Reading a nanobody's interface with an acyl carrier protein

Our target is an acyl carrier protein from Serratia, or possibly one domain of it. The site is a largely helical surface near the end of the chain, together with the tail that follows and the chain's opening residues.

The target's sequence: MQDKINEILMSCLYCDKHAIAPDKNLFIDLLVDSLALAEIIFSTSECFGFEFTEDDIDMISTVKSLYRIVASKEISMQYIDQI

The starting nanobody: QVQLVESGGGSVQAGGSLRLSCAASGSTLEDYINAWFRQAPGKGREGVAVILVGAHYRDAVKGRFTISQDNAKNTLYLQMNSLKPEDTAMYYCAALEIGGGFGSGRVTEDFFYWGQGTQVTVSS

Co-folded model of the target and the binder:
């Protein structure tokens, strides 16, 4: 899961893996603008098979926040009827 | 590695309220998906509430129970209002490490870290 997300970020931001760390803020540290954010959202949606809601987008801050969003969606898709 | 300790269980009459706490140590709860489960005698362990992007609840407790997390205190909470006899169970705090594997088809098997449980008993 994390490796796929990091590859999306590297591709969308044209950066190497050393720039991608869980505590790095996408906007402040990685300087993501609105176009890059749209590309990250689209690529993540295609890779993992879900759509971002407004609440998901509001949560986007650090690289780790993106990990949390993807993990949350996988739980929802796989386990929602068991909870 | 996170350690989880539940507290706040007890006996109450139907309609009453309890607040469960789950103190975490060894790691920060921010790095986990955190949930409450329960198990009644002779039944399987079932999910009660989970913090995803937002909170998600089992239908039977929706509107009565509220899950919350205080990251400064590294503590997960379950506020239980309007308690019913069918809420009687051992309540467990559980954590799933973000970035861990999914694939068992059973949510309880993918939550690796568990507390010891706290008993909640609701009498009519």
């Amino acid at each position: 899961m994390q490796d796929k997300i990091n590859e999306i970020l590297m591709s969308c931001l044209y950066c190497d893996k050393h720039a991608i760390a869980p505590d790095k803020n996408l906007f402040i540290d990685l300087l993501v603008d609105s176009l890059a954010l749209a590309e990250i959202i689209f690529s993540t949606s295609e890779c993992f098979g879900f759509e971002f809601t407004e609440d998901d987008i509001d949560m986007i801050s650090t690289v780790k926040s993106l990990y949390r969003i993807v993990a949350s969606k996988e739980i929802s898709m796989q386990y929602i009827d068991q909870i | 590695q996170v350690q989880l300790v539940e507290s706040g269980g007890g006996s109450v009459q139907a309609g009453g309220s309890l607040r469960l706490s789950c103190a975490a140590s060894g790691s920060t709860l921010e790095d986990y998906i955190n949930a409450w489960f329960r198990q009644a005698p002779g039944k399987g362990r079932e999910g009660v509430a989970v913090i995803l992007v937002g909170a998600h609840y089992r239908d039977a407790v929706k509107g009565r129970f509220t899950i919350s997390q205080d990251n400064a205190k590294n503590t997960l909470y379950l506020q239980m209002n309007s308690l019913k006899p069918e809420d009687t169970a051992m309540y467990y705090c559980a954590a799933l490490e973000i970035g861990g594997g999914f694939g068992s088809g059973r949510v309880t098997e993918d939550f690796f870290y568990w507390g010891q449980g706290t008993q909640v008993t609701v009498s009519s």

Residues are numbered sequentially along each chain, with no antibody numbering scheme. Every structure and every change in binding here is computed, not measured. Each step makes its replacements in the nanobody on top of the running best, which at first is the starting design.

We begin with H56Q and I98V. In CDR2, H56 rests against the target's I80 and I83, while I98 in CDR3 lies on the target's Y67 and R68. Is this variant predicted to improve on the running best? No, it is a large step backward. It cannot be placed reliably on the target, so there are no new contacts to read, and we cannot blame either replacement alone.

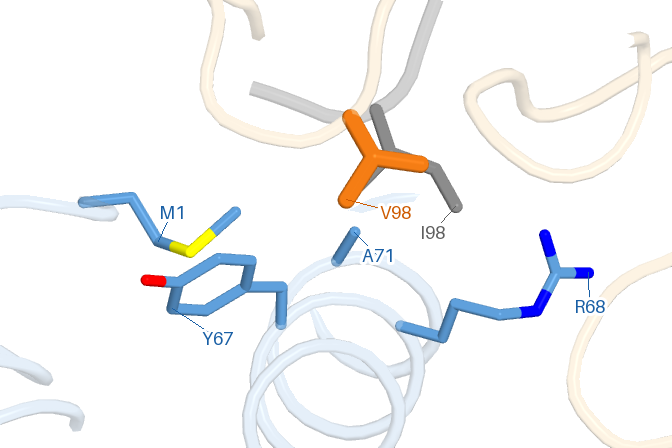
I98V near the target's Y67 and R68, with the old side chain gray, the new one orange and target residues blue. In every panel, a dashed line is a polar contact in that particular model; the description keeps to bonds found in a majority of the models.

Take I98L, F102L and D110G, all in CDR3. I98 meets the target's Y67 and R68, F102 covers its E74, I75 and Y79, and D110 hydrogen-bonds to its Y79. Do these raise predicted binding? They don't; they lower it sharply, leaving the docking uncertain. Removing both a ring and a hydrogen bond may leave the target's Y79 poorly held.

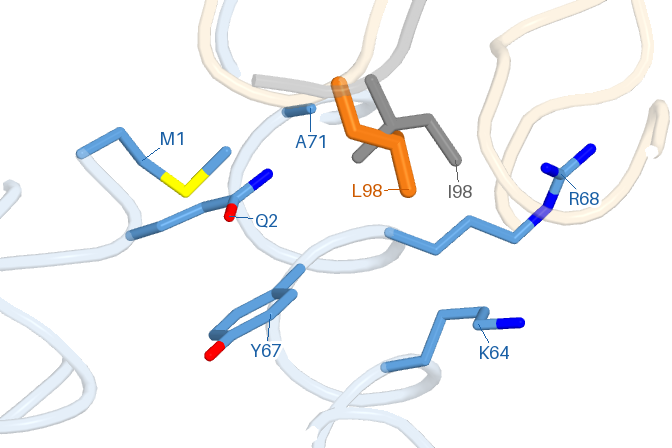
I98L beside the target's K64, Y67, R68 and A71.

Now pair F102L with L96N, where the old CDR3 leucine only grazes the target's I75, a residue F102 also covers. What is the predicted binding outcome? A large reduction, with no dependable placement. Both replacements take hydrophobic surface away from around that isoleucine, a plausible cost.

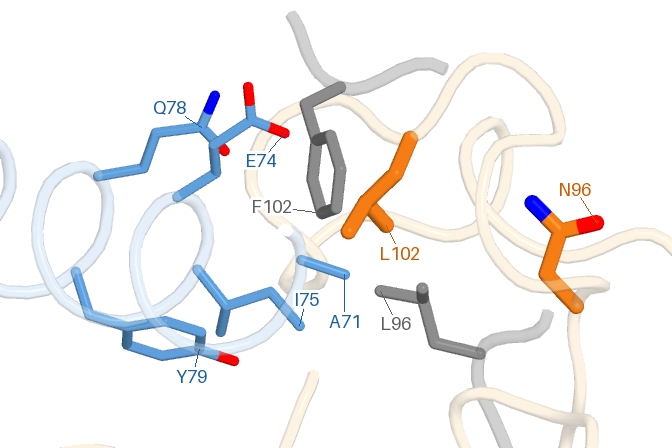
F102L and L96N with the target's E74, I75 and Y79.

Consider Y32E and V50T. The backbone of Y32 in CDR1 hydrogen-bonds to the target's R68, and V50 in CDR2 touches its I83. Should we expect an improvement on the running best? No, a large step backward, and the complex is poorly defined. Threonine brings a hydroxyl to a greasy contact, and the lost tyrosine ring may have supported CDR1.

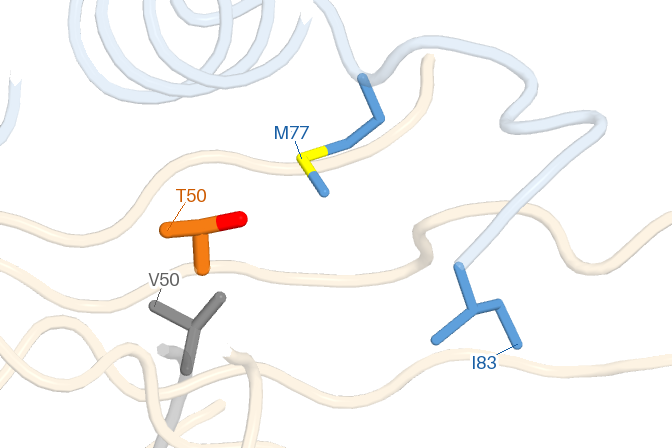
V50T near the target's M77 and I83.

Next come R58Y and I98E. R58 in CDR2 brushes the target's Q82 and I83, and I98 leans on its Y67 and R68. Can you say whether predicted binding rises? It doesn't; it falls steeply, and no convincing arrangement emerges. Glutamate may look like a partner for the target's arginine, but position 98 perhaps needs a nonpolar side chain.

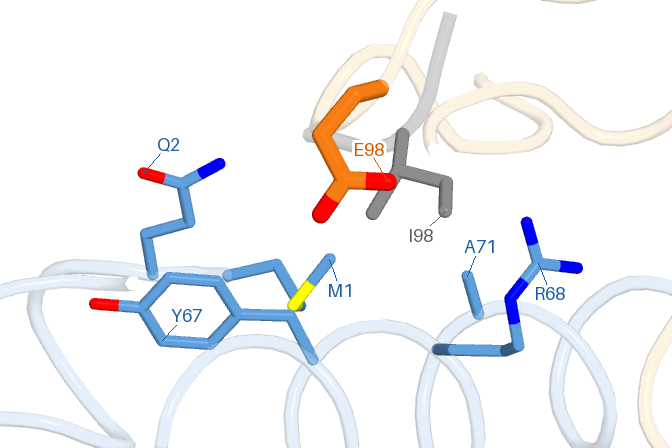
I98E beside the target's Y67 and R68, with the variant laid onto the earlier design's pose.

Combine Y32E, at the backbone link to the target's R68, with F102S, at the ring lying over its I75 and Y79. What happens to modelled binding? A reduction, with the placement in doubt. Serine is probably too small and polar to cover that patch, though Y32E could be equally responsible.

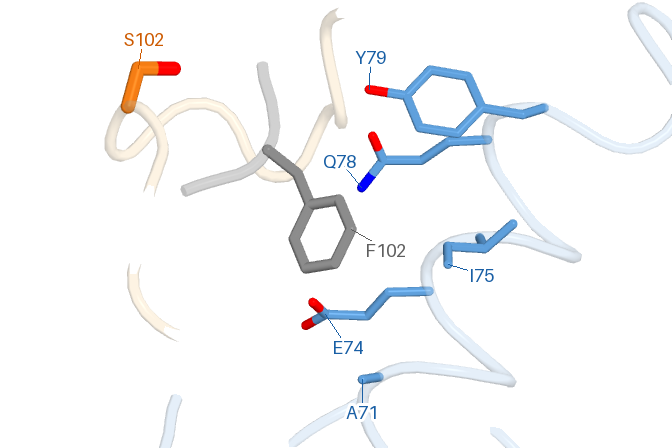
F102S with the target's E74, I75 and Y79, the variant laid onto the earlier design's pose.

Try R58A and F102W, shortening the arginine that skims the target's Q82 and I83 and enlarging the ring on its E74, I75 and Y79. Is this a predicted improvement? No, a large step backward, without a trustworthy complex. Smaller and larger residues at 102 have now both accompanied losses, which suggests a close fit for phenylalanine, although none is tested alone.

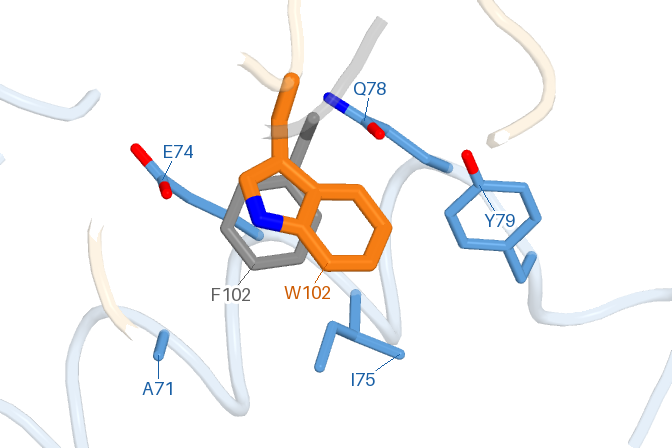
F102W against the target's E74, I75 and Y79.

Here are V53H, Y57R and G105Q. In CDR2, V53 sits among the target's D55, D56, M59 and I69, and Y57 grazes its I83; in CDR3, the backbone of G105 bonds to its Q82. Do they raise computed binding? They don't; they lower it greatly, and the binder's position is unresolved. A polar ring may be awkward in the valine's space.

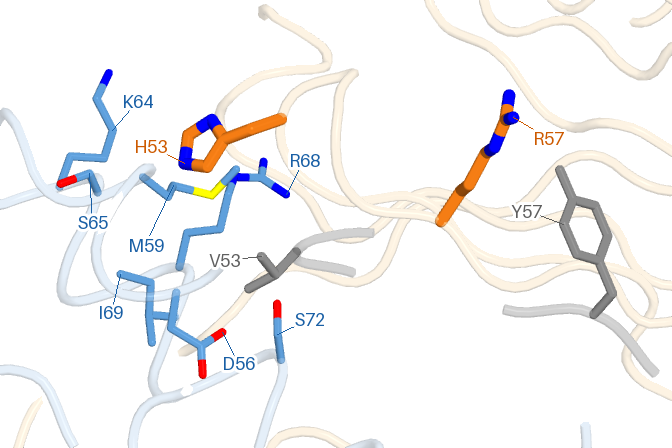
V53H and Y57R with the target's D56, M59, R68 and I69, the variant laid onto the earlier design's pose.

Turn to I51V in CDR2 and R106Q in CDR3. I51 makes only glancing contact with the target's R68, as R106 does with its Y79 and Q82. What is the predicted outcome? No meaningful shift, so the running best stays. The new residues touch the same partners just as lightly, and these side chains probably contribute little.

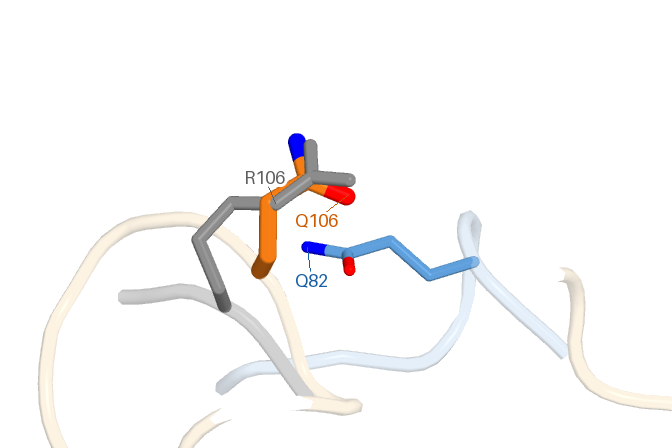
R106Q near the target's Q82.

Now take D31Q with Y57R. D31 in CDR1 forms a salt bridge with the target's K64, and Y57 lies at the edge of its I83. Is the pair expected to beat the running best? No, it is a large step backward, with no reliable docking. Neutral glutamine cannot keep a salt bridge, but Y57R, present in an earlier loss too, is also suspect.

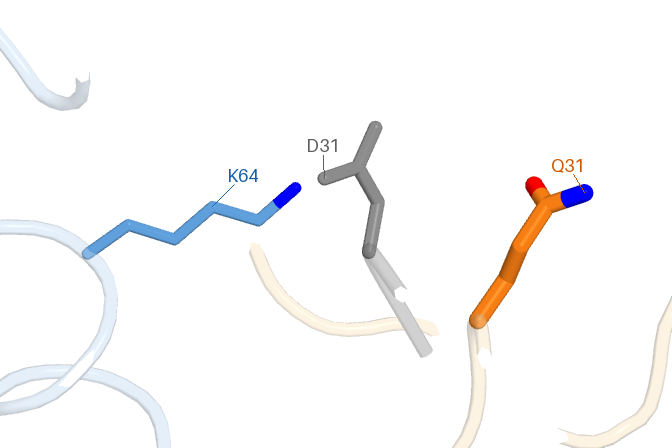
D31Q beside the target's K64.

Consider G99N and V107L in CDR3. G99 just reaches the target's M1 and Q2, while V107 lies against its Y79 and Q82 and bonds to Q82 through the backbone. Does predicted binding rise? It doesn't; it falls, and the pose is uncertain. Position 99 may lack room for a side chain, though this pair cannot establish that.

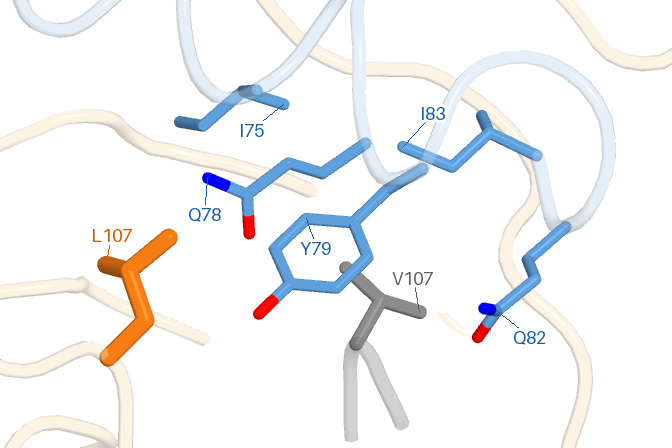
V107L with the target's Y79, Q82 and I83, the variant laid onto the earlier design's pose.

Put V107L, at that same contact with the target's Y79 and Q82, together with L52V and G101D. L52 in CDR2 rests on the target's S72 and I75, and G101 in CDR3 has no steady partner. What is the predicted outcome? An improvement, and all three replacements enter the running best.

V52 now meets the target's R68 and S72, D101 hydrogen-bonds to the backbone of its M1, and L107 reaches its I83 while keeping the backbone bond to Q82. The binder's H56 gains a hydrogen bond to the target's S72, and V53 trades the target's D55 for R68 and S72. The binder gives up Y32's bond to R68 and I33's contact with I75. The smaller valine may let CDR2 settle differently, but the credit is shared. Since leucine is tolerated at 107 here, G99N looks the likelier cause of the previous loss.

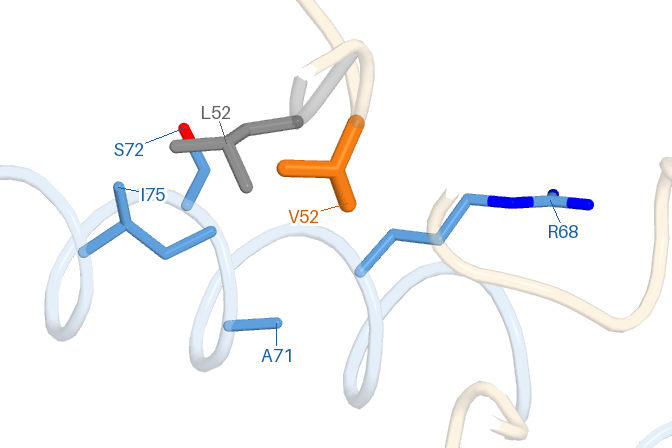
L52V with the target's R68, S72 and I75, the old binder laid onto the new pose.

Next are V52D and S104Y. V52 nestles against the target's R68 and S72, and the backbone of S104 in CDR3 bonds to its Y79. Is an improvement predicted? No, a large step backward, with no credible placement. Burying an aspartate may cost more than the nearby arginine repays, or the tyrosine may crowd CDR3.

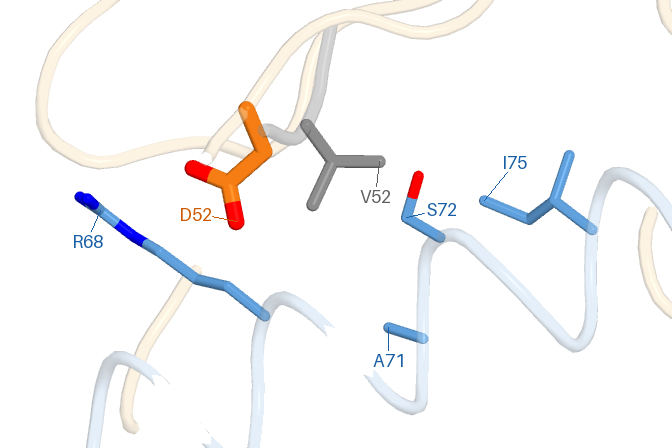
V52D beside the target's R68, A71 and S72.

Take I98L and G99F. I98 now contacts the target's K64, Y67 and R68, and G99 makes a backbone-to-backbone hydrogen bond with its Q2. Do these raise modelled binding? They don't; they lower it sharply, and the complex is ill defined. Where two backbones approach so closely, a phenyl ring is probably hard to accommodate.

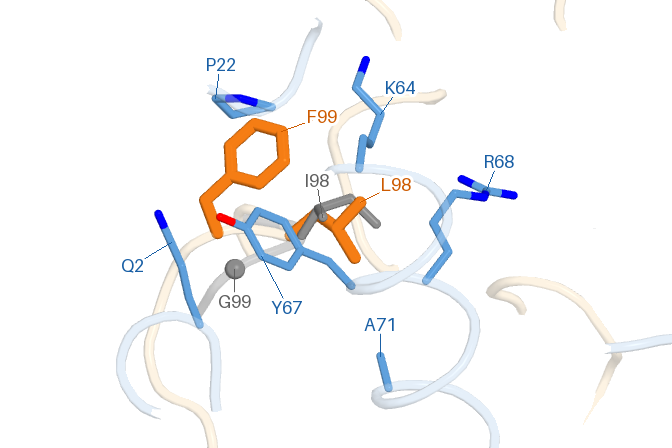
I98L and G99F with the target's Q2, K64, Y67 and R68.

Pair G99M, at that backbone link to the target's Q2, with R58L. R58 now lies against the target's Q82 and hydrogen-bonds to its backbone. What outcome is computed? A large reduction, again without dependable docking. Leucine's side chain cannot donate that bond, and every substitute for G99 has accompanied a loss, suggesting that glycine's size or flexibility matters.

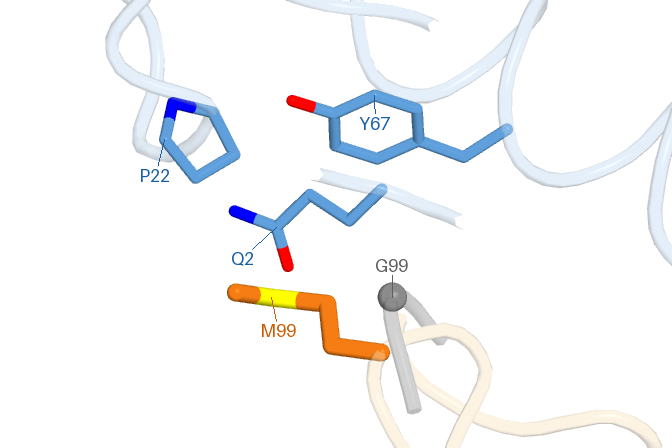
G99M near the target's Q2, P22 and Y67.

Now consider E30D and I98V, each shorter by one carbon. E30 in CDR1 bonds through its backbone to the target's R68, and I98 touches its K64, Y67 and R68. Is this predicted to improve on the running best? Yes, it is an improvement, and both are carried forward.

D30 keeps the backbone bond and adds salt bridges to the target's K64 and R68, while V98 stays against its K64 and Y67. The shorter acid appears better placed for this basic patch. That may offset the binder's D31 approaching the target's like-charged D23, and V53 losing touch with the target's S72.

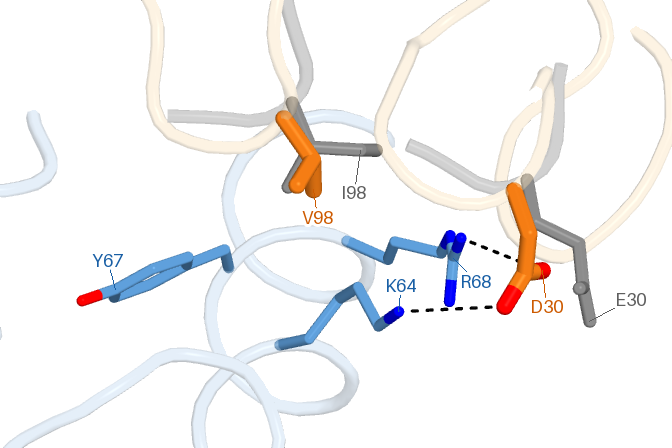
I98V and E30D with the target's K64, Y67 and R68.

Try H56Q with G100S. H56 hydrogen-bonds to the target's S72 and touches its I75 and I83; G100 in CDR3 merely brushes its M1. Does predicted binding rise? It does, and the pair joins the running best.

Q56 hydrogen-bonds to both S72 and S76 of the target, as suits a flexible amide facing hydroxyls, while S100 remains peripheral. The backbones of the binder's Y32 and V52 bond to the target's R68, and V52 reaches its A71, though D30 loses its salt bridge to R68. Notice that H56Q and I98V, which lost together in the starting design, are now both retained. Their effect seems to depend on the surrounding sequence.

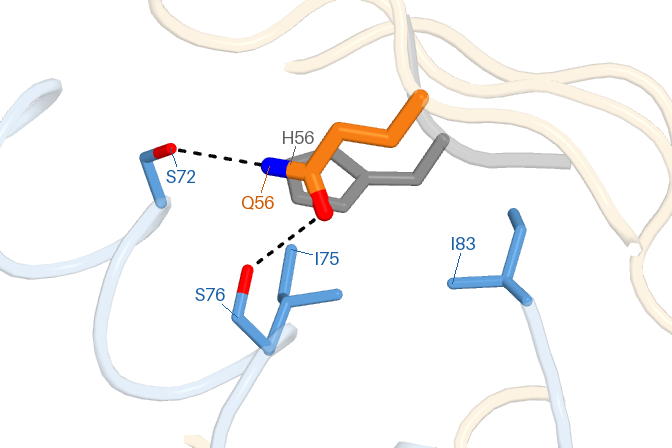
H56Q with the target's S72, I75, S76 and I83.

Take G103N and G105R in CDR3, where the glycine backbones bond to the target's Y79 and Q82 respectively. What is the predicted outcome? An improvement, and both are kept. R105 preserves the bond to the target's Q82. N103 only grazes its Y79, while the backbone of the binder's S104 takes up that bond. Replacing glycines may stiffen the loop, but the contacts hardly explain the gain.

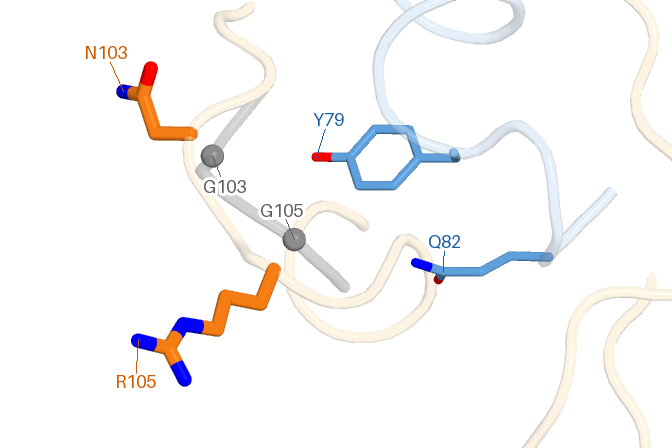
G105R and G103N with the target's Y79 and Q82.

Consider Y32R and V53M. The backbone of Y32 bonds to the target's R68, and V53 fits against its M59, R68 and I69. Is this variant predicted to beat the running best? No, it is a large step backward. Both new residues keep those contacts, and the binder's Q56 loses its bond to the target's S76, which seems too little to explain the drop. Arginine may be unwelcome near a basic patch, or methionine may displace CDR2.

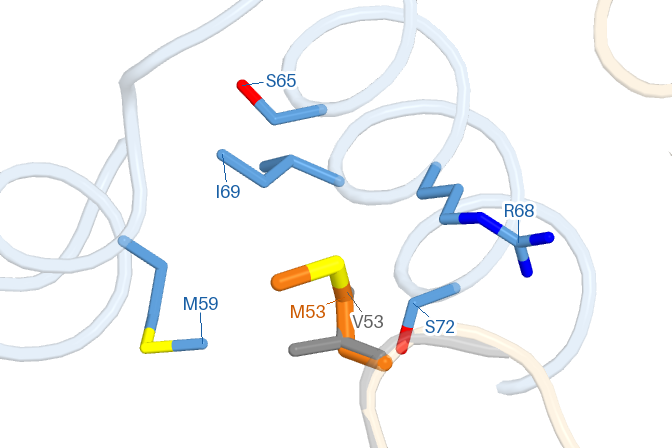
V53M with the target's M59, R68 and I69.

The best design overall carries E30D, L52V, H56Q, I98V, G100S, G101D, G103N, G105R and V107L. It is predicted to bind far better than the start, with a confidently modelled interface.

Its sequence: QVQLVESGGGSVQAGGSLRLSCAASGSTLDDYINAWFRQAPGKGREGVAVIVVGAQYRDAVKGRFTISQDNAKNTLYLQMNSLKPEDTAMYYCAALEVGSDFNSRRLTEDFFYWGQGTQVTVSS

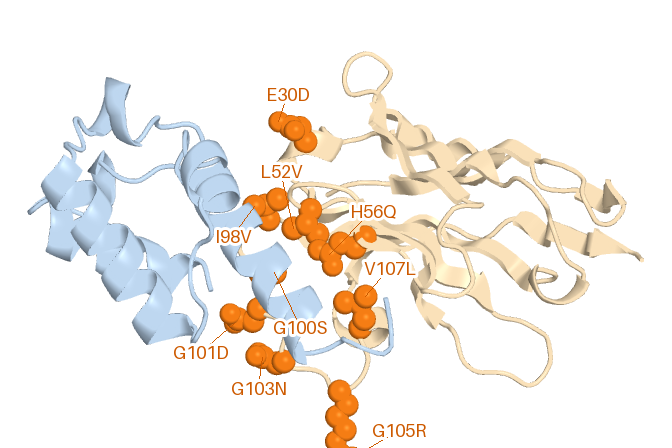
The whole final complex, with the target pale blue, the binder pale orange and side chains that differ from the start as orange spheres.

So what does this target want from a binder? The predictions favor short acids at binder positions 30 and 31, facing the target's K64, with backbone bonds from 30, 32 and 52 to its R68. They favor compact valines at 52, 53 and 98 against the target's helical surface, and glutamine at 56 for its S72 and S76.

At the target's opening residues, they favor glycine at binder position 99 for the bond to Q2 and aspartate at 101 for the backbone of M1. The binder's F102 covers the target's M1, A71, I75 and Y79. Along the target's tail, the binder's V50 and L107 supply hydrophobic contact with I83, S104 and D110 bond to Y79, and R58, R105 and L107 bond to Q82.

The predictions discourage replacing the binder's Y32, Y57, R58, G99 or F102, neutralizing D31, putting an acid at 52 or 98, and enlarging V53. Each warning rests on combined replacements, so treat it as an inference, and judge any replacement in the company of its neighbours.